# Mutating a minibinder against a Sinorhizobium hemerythrin-like domain-containing protein

Target sequence: MVGDLLFRRLCDRYPEHSRKLRELARLEASVGGLMEAVLERHRAEAEPTERVEALTHQLFDDLGDADWDAFLVRLRDVVVPFVERFERLHDESPAEDRSALRILRDHERALLRFLNAEIQREDGLRQIEVVLAELTEVRPTGRQG

Starting binder sequence: RKKLKLVLFFLYNALRRFIFVYGIKVDVESLIDFIESLPNMTYEEIEEEAERRFKNNPHVLRFLRIMLEDYAEIEEDDD

Modelled complex:
Amino acid sequence: MVGDLLFRRLCDRYPEHSRKLRELARLEASVGGLMEAVLERHRAEAEPTERVEALTHQLFDDLGDADWDAFLVRLRDVVVPFVERFERLHDESPAEDRSALRILRDHERALLRFLNAEIQREDGLRQIEVVLAELTEVRPTGRQG
Amino acid sequence: RKKLKLVLFFLYNALRRFIFVYGIKVDVESLIDFIESLPNMTYEEIEEEAERRFKNNPHVLRFLRIMLEDYAEIEEDDD
Repeated sequence: MVGDLLFRRLCDRYPEHSRKLRELARLEASVGGLMEAVLERHRAEAEPTERVEALTHQLFDDLGDADWDAFLVRLRDVVVPFVERFERLHDESPAEDRSALRILRDHERALLRFLNAEIQREDGLRQIEVVLAELTEVRPTGRQG
Repeated sequence: RKKLKLVLFFLYNALRRFIFVYGIKVDVESLIDFIESLPNMTYEEIEEEAERRFKNNPHVLRFLRIMLEDYAEIEEDDD
């Protein structure tokens, strides 16, 4: 997933926080896998690496010299409206779409909860662990691995 | 303040996942082109481009309406 790549590349930028960034990358990968399982569908094609890398470079240029605390705040400011939009997307969509859209919404909520906790100097990884456990619990096929 | 590329990156990721939910086949480079053009368009231009590009995909149009509702206002609010 594109988000998985972002957090893995951020480990180079903030190496002292790489453990947290790897957990965020794992969250992104788990959402992708669950979507494939729920929809019984494989992703049709790989993403163009060169275009995605270029987008990532633009993002890193935009971050400039932001330290970890500044990065957390900037990311939170981006994620807040996305959570609001995903809530509305879930609520305004037909009932048959809500199972898949709930996965997307819950992922954004987890990211926001992580950021809020870390900004307040609390343990944000616990928020990620809770959501990963919840996503595993609701897998529709009971798949083990 | 300068618009963060984080917004564009997250929107691209969200759109890719949403398109996957509905099994819609869209060229990835076209999606990136659309996302990268957003800072250069007014909200009305964004609506027209989305309608032109996704006219046969009401789910995608609903997604974009919700996700981009205030995007043009945020762009114009640079300082």

All structures and binding outcomes here are computational predictions, and none has been measured.

## p.Phe20Tyr and p.Glu69Arg

With these two binder mutations, computed binding goes down sharply from the baseline, the best design so far. Phe20 lies against the target's Met35, Glu36, Leu39 and Arg41–Arg43 loop; tyrosine loses that loop, including a backbone hydrogen bond to Arg41. Arg69 replaces a salt bridge to target Arg88 with neighboring positive charges. Either change could be costly, and the starting design remains the baseline.

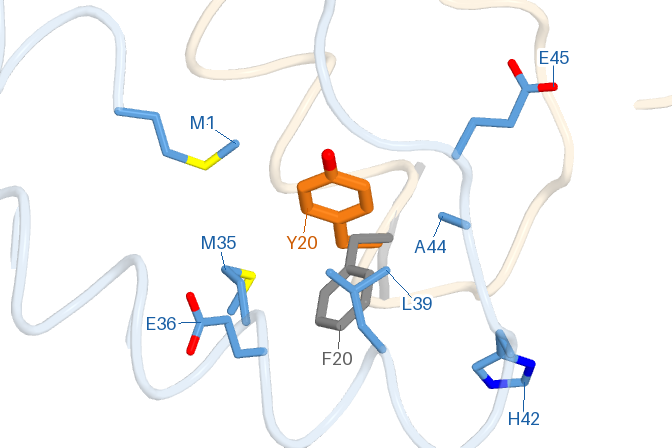
The p.Phe20Tyr site near target Met35, Leu39 and His42, with the old side chain gray, the new one orange and target residues blue. These views use one predicted model apiece and draw its polar contacts as dashes; the text follows the consensus of the predictions, so the two can differ.

## p.Arg1Asn and p.Lys3Arg

Computed binding goes down, and the mutant is discarded. Binder position 1 has no lasting contact either way, while position 3 trades a glancing approach to target Asp62 for one to Asp77. Some contacts shift elsewhere, but nothing clearly explains the decline.

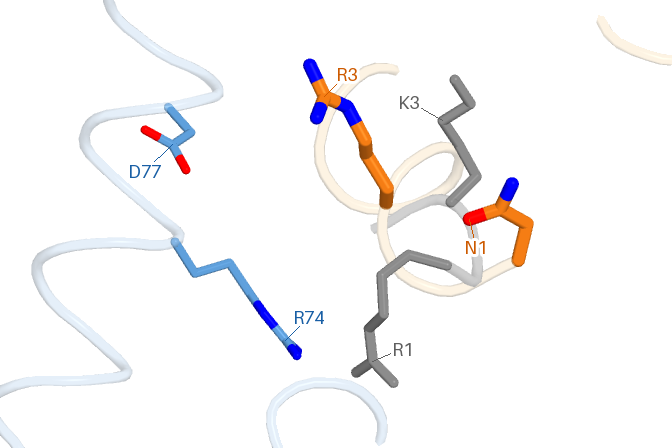
The p.Lys3Arg and p.Arg1Asn sites with target Arg74 and Asp77.

## p.Phe9Trp, p.Phe10Arg and p.Arg62Gln

This mutant lowers computed binding and is set aside. Trp9 reaches more target surface than phenylalanine does. Arg10 forms salt bridges with target Glu28 and Glu108 but abandons Leu75, Val79 and Leu111, and Gln62 loses the hydrogen bond to target Ser93. The new charge pairs may not repay the lost hydrophobic packing.

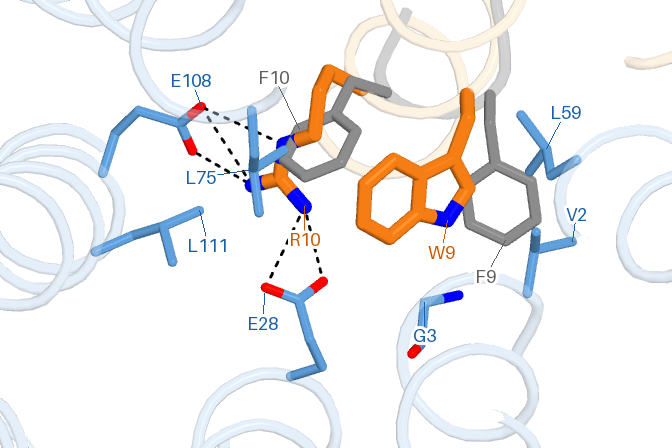
The p.Phe10Arg and p.Phe9Trp sites with target Val2, Glu28, Leu75, Glu108 and Leu111.

## p.Tyr12Asp, p.Asp33Glu and p.Arg62Gln

Computed binding falls steeply, with no reliable model of the complex, so the baseline stands. There, Tyr12 covers target Val2 and Leu55, Asp33 pairs with target Arg51, and Arg62 bonds to target Ser93. Glu33 preserves its charge, making the carboxylate at hydrophobic position 12 a likelier culprit.

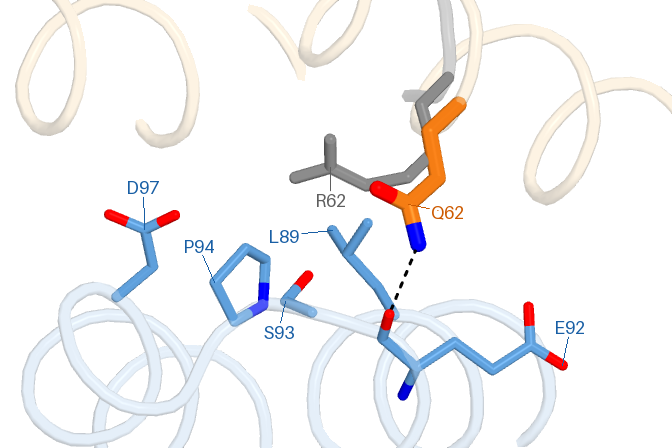
The p.Arg62Gln site with target Leu89, Glu92 and Ser93.

## p.Leu6Glu and p.Met67Tyr

The pair sends computed binding far down and is rejected. The mutant cannot be placed with confidence, but the original contacts suggest why. Binder Leu6 nestles among target Leu59, Leu75 and Val78, where glutamate would shed water without finding a charge partner. Tyrosine may also fit poorly where the flexible Met67 meets target Arg85 and Phe86.

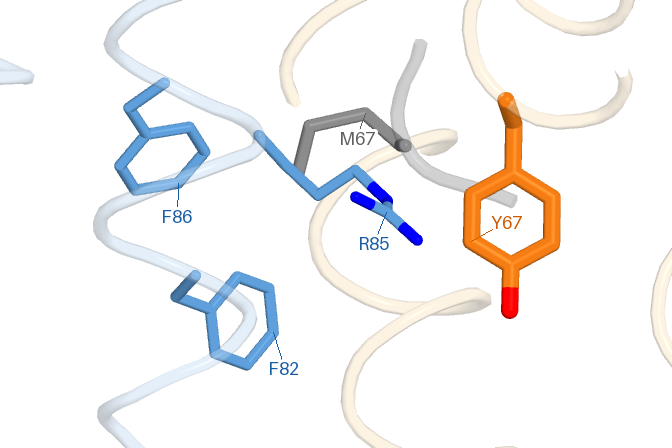
The p.Met67Tyr site with target Phe82, Arg85 and Phe86.

## p.Ile66Gln and p.Met67Leu

A large drop in computed binding rules this mutant out and leaves its position uncertain. In the baseline, Ile66 and Met67 together cover target Arg85, Phe86, Arg88 and Leu89. Glutamine adds polarity and leucine is branched and shorter than methionine, so either could loosen this patch.

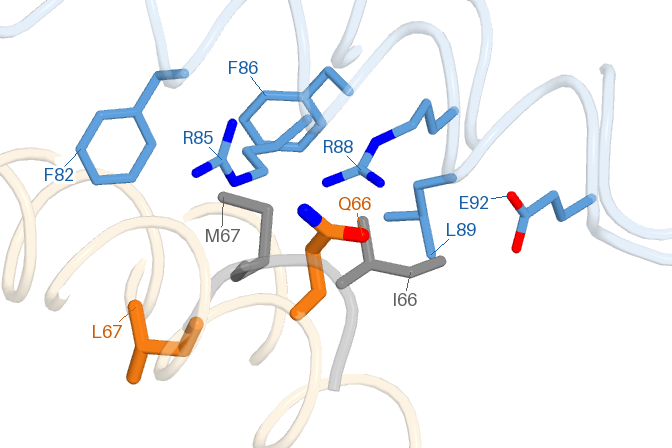
The p.Ile66Gln and p.Met67Leu mutant laid onto the baseline's pose, with target Arg85, Phe86, Arg88 and Leu89.

## p.Leu6Val, p.Phe10Val and p.Val28Leu

Computed binding goes down heavily, no dependable complex emerges, and the baseline stays. Binder Leu6 and Phe10 fill a hydrophobic surface that includes target Leu59, Leu75, Val78 and Phe82. Valines probably leave it underfilled, and they also favor helices less. The effect of enlarging Val28, beside target Pro48, cannot be separated out.

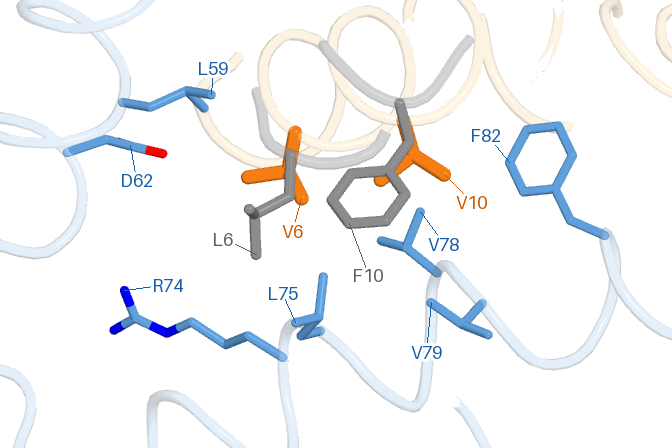
The p.Phe10Val and p.Leu6Val sites with target Leu59, Leu75, Val78 and Phe82.

## p.Arg1Gly, p.Lys5Ser and p.Arg62Trp

Computed binding goes up, and all three mutations enter the baseline. Where Arg62 offers a hydrogen bond to target Ser93, tryptophan spreads across Leu89, Glu92 and Ser93 and bonds to Glu92. Ser5 keeps lysine's contacts with target Gln58 and Asp62, adding Leu59 and a hydrogen bond to Asp62. Gly1 only grazes the target. Both the broad ring and the short hydroxyl side chain plausibly help.

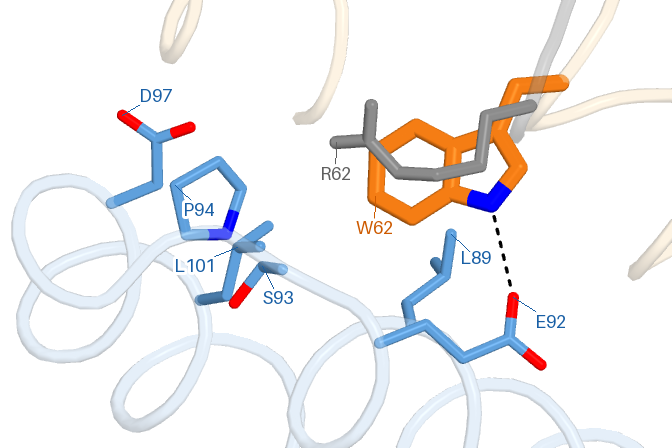
The p.Arg62Trp site with target Leu89, Glu92 and Ser93.

## p.Arg17Gln, p.Ile32Leu and p.Phe63Asn

Against the new baseline, computed binding plunges, and the mutant, which has no trustworthy placement, is dropped. Glutamine cannot reproduce Arg17's salt bridge to target Glu28, though that need not be the cause. Leucine reshapes the side chain facing target Pro48 and Arg51, and asparagine puts a small polar group where Phe63 meets target Leu89.

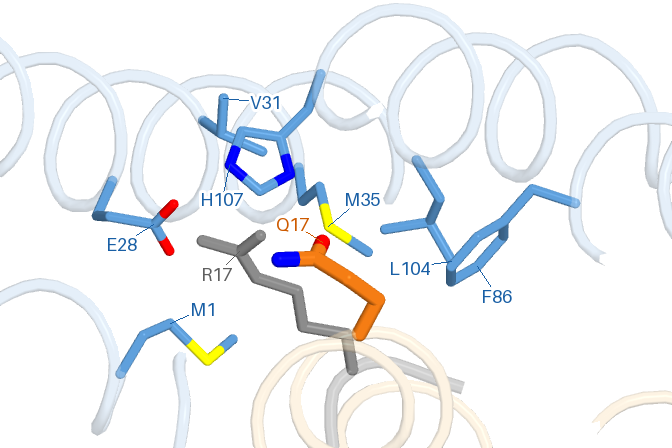
The p.Arg17Gln mutant laid onto the baseline's pose, with target Met1, Glu28, Val31 and His107.

## p.Lys2Gln, p.Asn13Tyr and p.Glu69Gln

These mutations bring computed binding down sharply and are not kept. No convincing complex is predicted. Gln2 removes a positive charge near target Arg74, which should be benign, while Gln69 forfeits the salt bridge to target Arg88. Asn13 sits against target Val2, where a bulky ring may lack room.

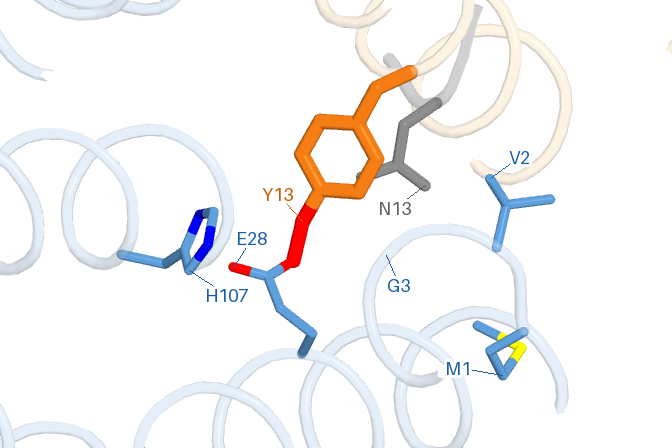
The p.Asn13Tyr site with target Met1, Val2 and Gly3.

## p.Tyr12Ala and p.Ile66Met

Again computed binding goes far down, the docking becomes unreliable, and the baseline holds. Alanine removes the ring that covers target Val2 and Leu55 and the hydroxyl that bonds to Glu47. Methionine replaces the branched Ile66 against target Arg85, Arg88 and Leu89. Both mutants lacking Tyr12 fare badly, suggesting that its ring matters, though neither isolates it.

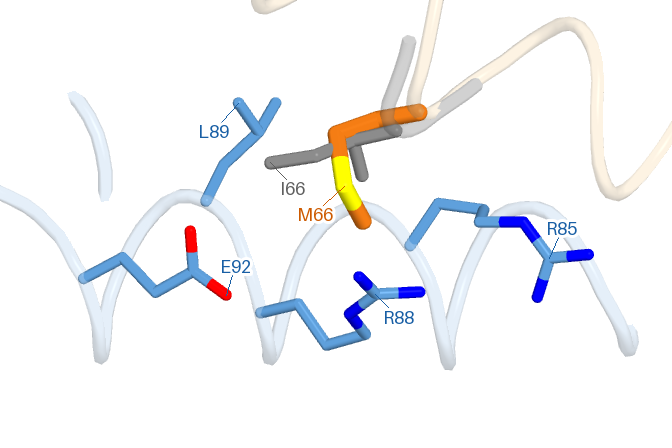
The p.Ile66Met mutant laid onto the baseline's pose, with target Arg85, Arg88 and Leu89.

## p.Lys3Arg and p.Phe63Tyr

The result is lower computed binding, so neither mutation is retained. Arg3 gains a salt bridge to target Asp77, and Tyr63 keeps phenylalanine's contact with target Leu89. However, the neighboring binder Trp62 loses its hydrogen bond to target Glu92 and its contact with Ser93. That disturbance may outweigh the added bridge.

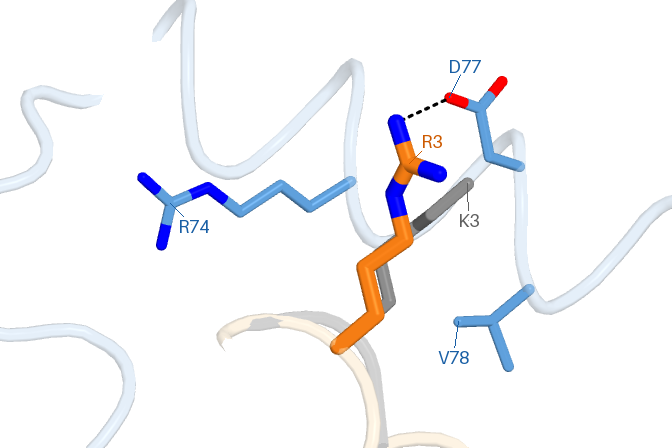
The p.Lys3Arg site with target Arg74, Asp77 and Val78.

## p.Asp33Asn and p.Glu69Ala

Computed binding is essentially unchanged, and the baseline is kept. Asn33 turns a salt bridge with target Arg51 into a hydrogen bond, and Ala69 hardly reaches its former partner, target Arg88. Both bridges therefore seem dispensable. Merely losing Glu69's charge is unlikely to explain the earlier steep declines, although reversing it may still hurt.

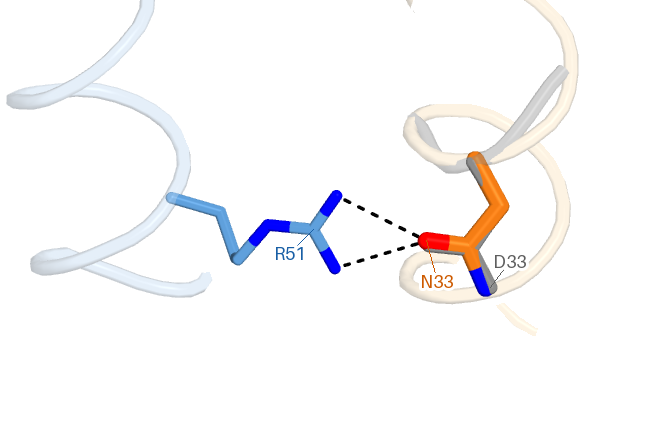
The p.Asp33Asn site with target Arg51.

## p.Phe9Leu and p.Asn13Met

Here computed binding goes down, and the mutant is passed over. Leu9 still meets target Leu55 and Leu59 but loses phenylalanine's reach to target Val2 and Leu6. Met13 retains target Val2 and adds Gly3, while binder Arg17 loses its bond to the backbone of target Glu28. A smaller hydrophobic footprint, crowding at position 13, or both could be responsible.

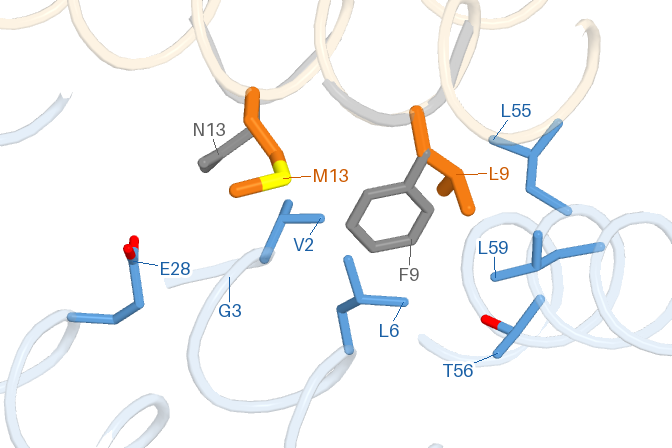
The p.Phe9Leu and p.Asn13Met sites with target Val2, Gly3, Leu6, Leu55 and Leu59.

## p.Leu11Asp and p.Trp62Arg

Computed binding suffers a large fall, leaving no credible complex and no change of baseline. Arg62 gives up tryptophan's broad contact around target Leu89 and Glu92, but the starting design docks with arginine there. Suspicion thus falls more on Asp11, which puts a charge where leucine touches target Phe82 and may also destabilize the binder's helix.

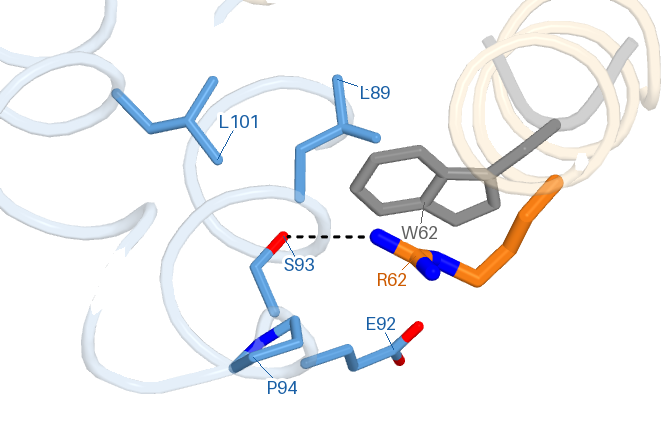
The p.Trp62Arg site with target Leu89, Glu92 and Ser93.

## p.Lys2Leu and p.Phe63Ile

With this pair computed binding goes up, and the mutant becomes the baseline. Lys2 holds a positive charge near target Arg74; leucine removes that repulsion and rests against target Asp62, Leu63 and Arg74. Ile63 gives up target Leu89 and makes no persistent contact. Position 2 offers the more direct explanation, but isoleucine could help through the binder's own packing.

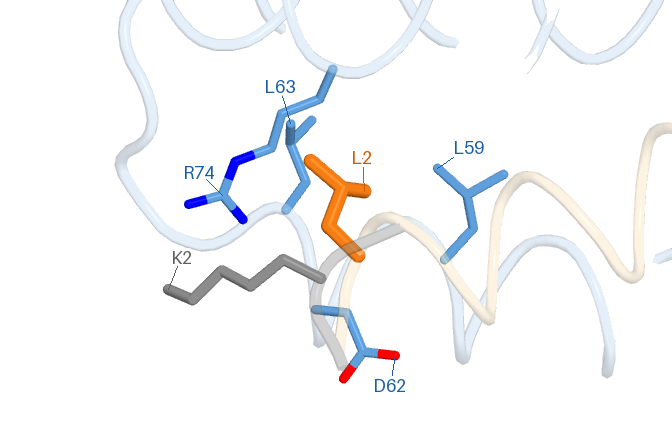
The p.Lys2Leu site with target Asp62, Leu63 and Arg74.

## p.Phe18Tyr, p.Tyr22His and p.Ile66Met

Computed binding declines, so the baseline is unchanged. Phe18 contacts target Phe86, Leu89, Leu101 and Leu104, whereas tyrosine keeps only Leu89, perhaps because its hydroxyl suits these nonpolar surroundings poorly. His22 bonds to target Asp97 but loses Ser93 and Leu101, and Met66 loses target Arg85. All three sites cover less of the target.

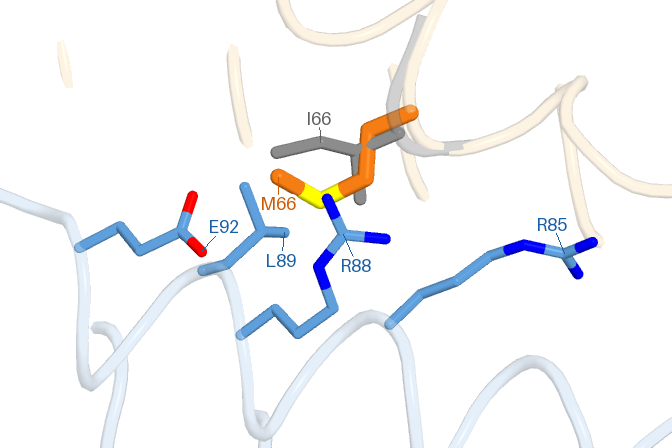
The p.Ile66Met site with target Arg85, Arg88 and Leu89.

## p.Asn13Ser, p.Arg17Ala and p.Tyr22Met

Computed binding holds about level, and the mutations are not adopted. Ala17 keeps target Leu104 but loses arginine's bonds to Glu28 and His107. Ser13 only skims target Val2, and Met22 loses the hydrogen bond to target Ser93. The contacts do not explain this tolerance. Arg17 appears replaceable, which shifts suspicion for the p.Arg17Gln mutant's decline toward its other mutations.

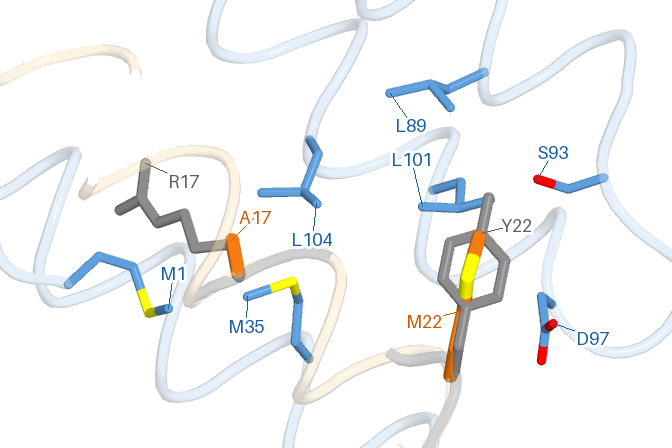
The p.Arg17Ala and p.Tyr22Met sites with target Met1, Ser93, Asp97, Leu101 and Leu104.

## p.Leu11Glu and p.Arg16Trp

This combination drives computed binding far down, yields no reliable complex, and is discarded. Trp16 cannot maintain arginine's salt bridge to target Glu47. Leu11 now only brushes target Phe82, yet both mutants with an acid there fare badly, hinting that it supports the binder's fold.

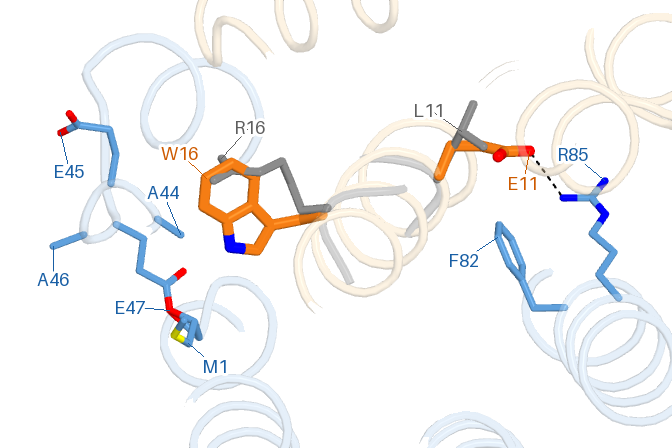
The p.Arg16Trp and p.Leu11Glu sites with target Glu47, Phe82 and Arg85.

## What the predictions favor

The best design carries p.Arg1Gly, p.Lys2Leu, p.Lys5Ser, p.Arg62Trp and p.Phe63Ile. Its computed binding is far above that of the starting design, and its interface is modelled with confidence.

Final binder sequence: GLKLSLVLFFLYNALRRFIFVYGIKVDVESLIDFIESLPNMTYEEIEEEAERRFKNNPHVLWILRIMLEDYAEIEEDDD

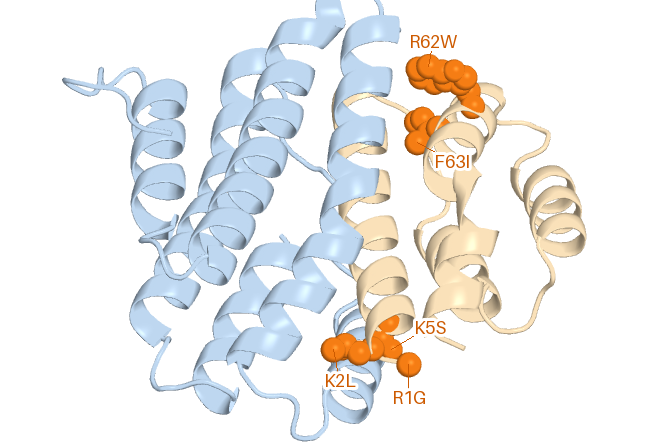
The final complex, with the target pale blue, the binder pale orange and side chains that differ from the start as orange spheres.

Because mutations come in groups, the preferences at single positions are inferences. The predictions favor a large hydrophobic face on the binder's first helix: Leu6, Phe9 and Phe10 against target Leu59, Leu75, Val78 and Phe82; Tyr12 against target Val2 and Leu55; Phe18 against target Phe86, Leu89 and Leu101; and Phe20 beside target Met35 and the Arg41 loop. On the fourth helix, they favor Trp62, Ile66 and Met67 over the target's Arg85–Leu89 stretch, with isoleucine at position 63.

Near the binder's amino terminus, the favored pattern is nonpolar Leu2 by target Arg74 and a small hydrogen-bond donor, Ser5, by target Asp62. The salt bridges from binder positions 17, 33 and 69 appear optional, and mutants that add new bridges show no gain.

The predictions argue against charges at binder positions 6, 10, 11 and 12, smaller side chains in the hydrophobic face, hydroxyls added to Phe18 or Phe20, bulk at position 13, and positive charges facing target Arg74 or Arg88.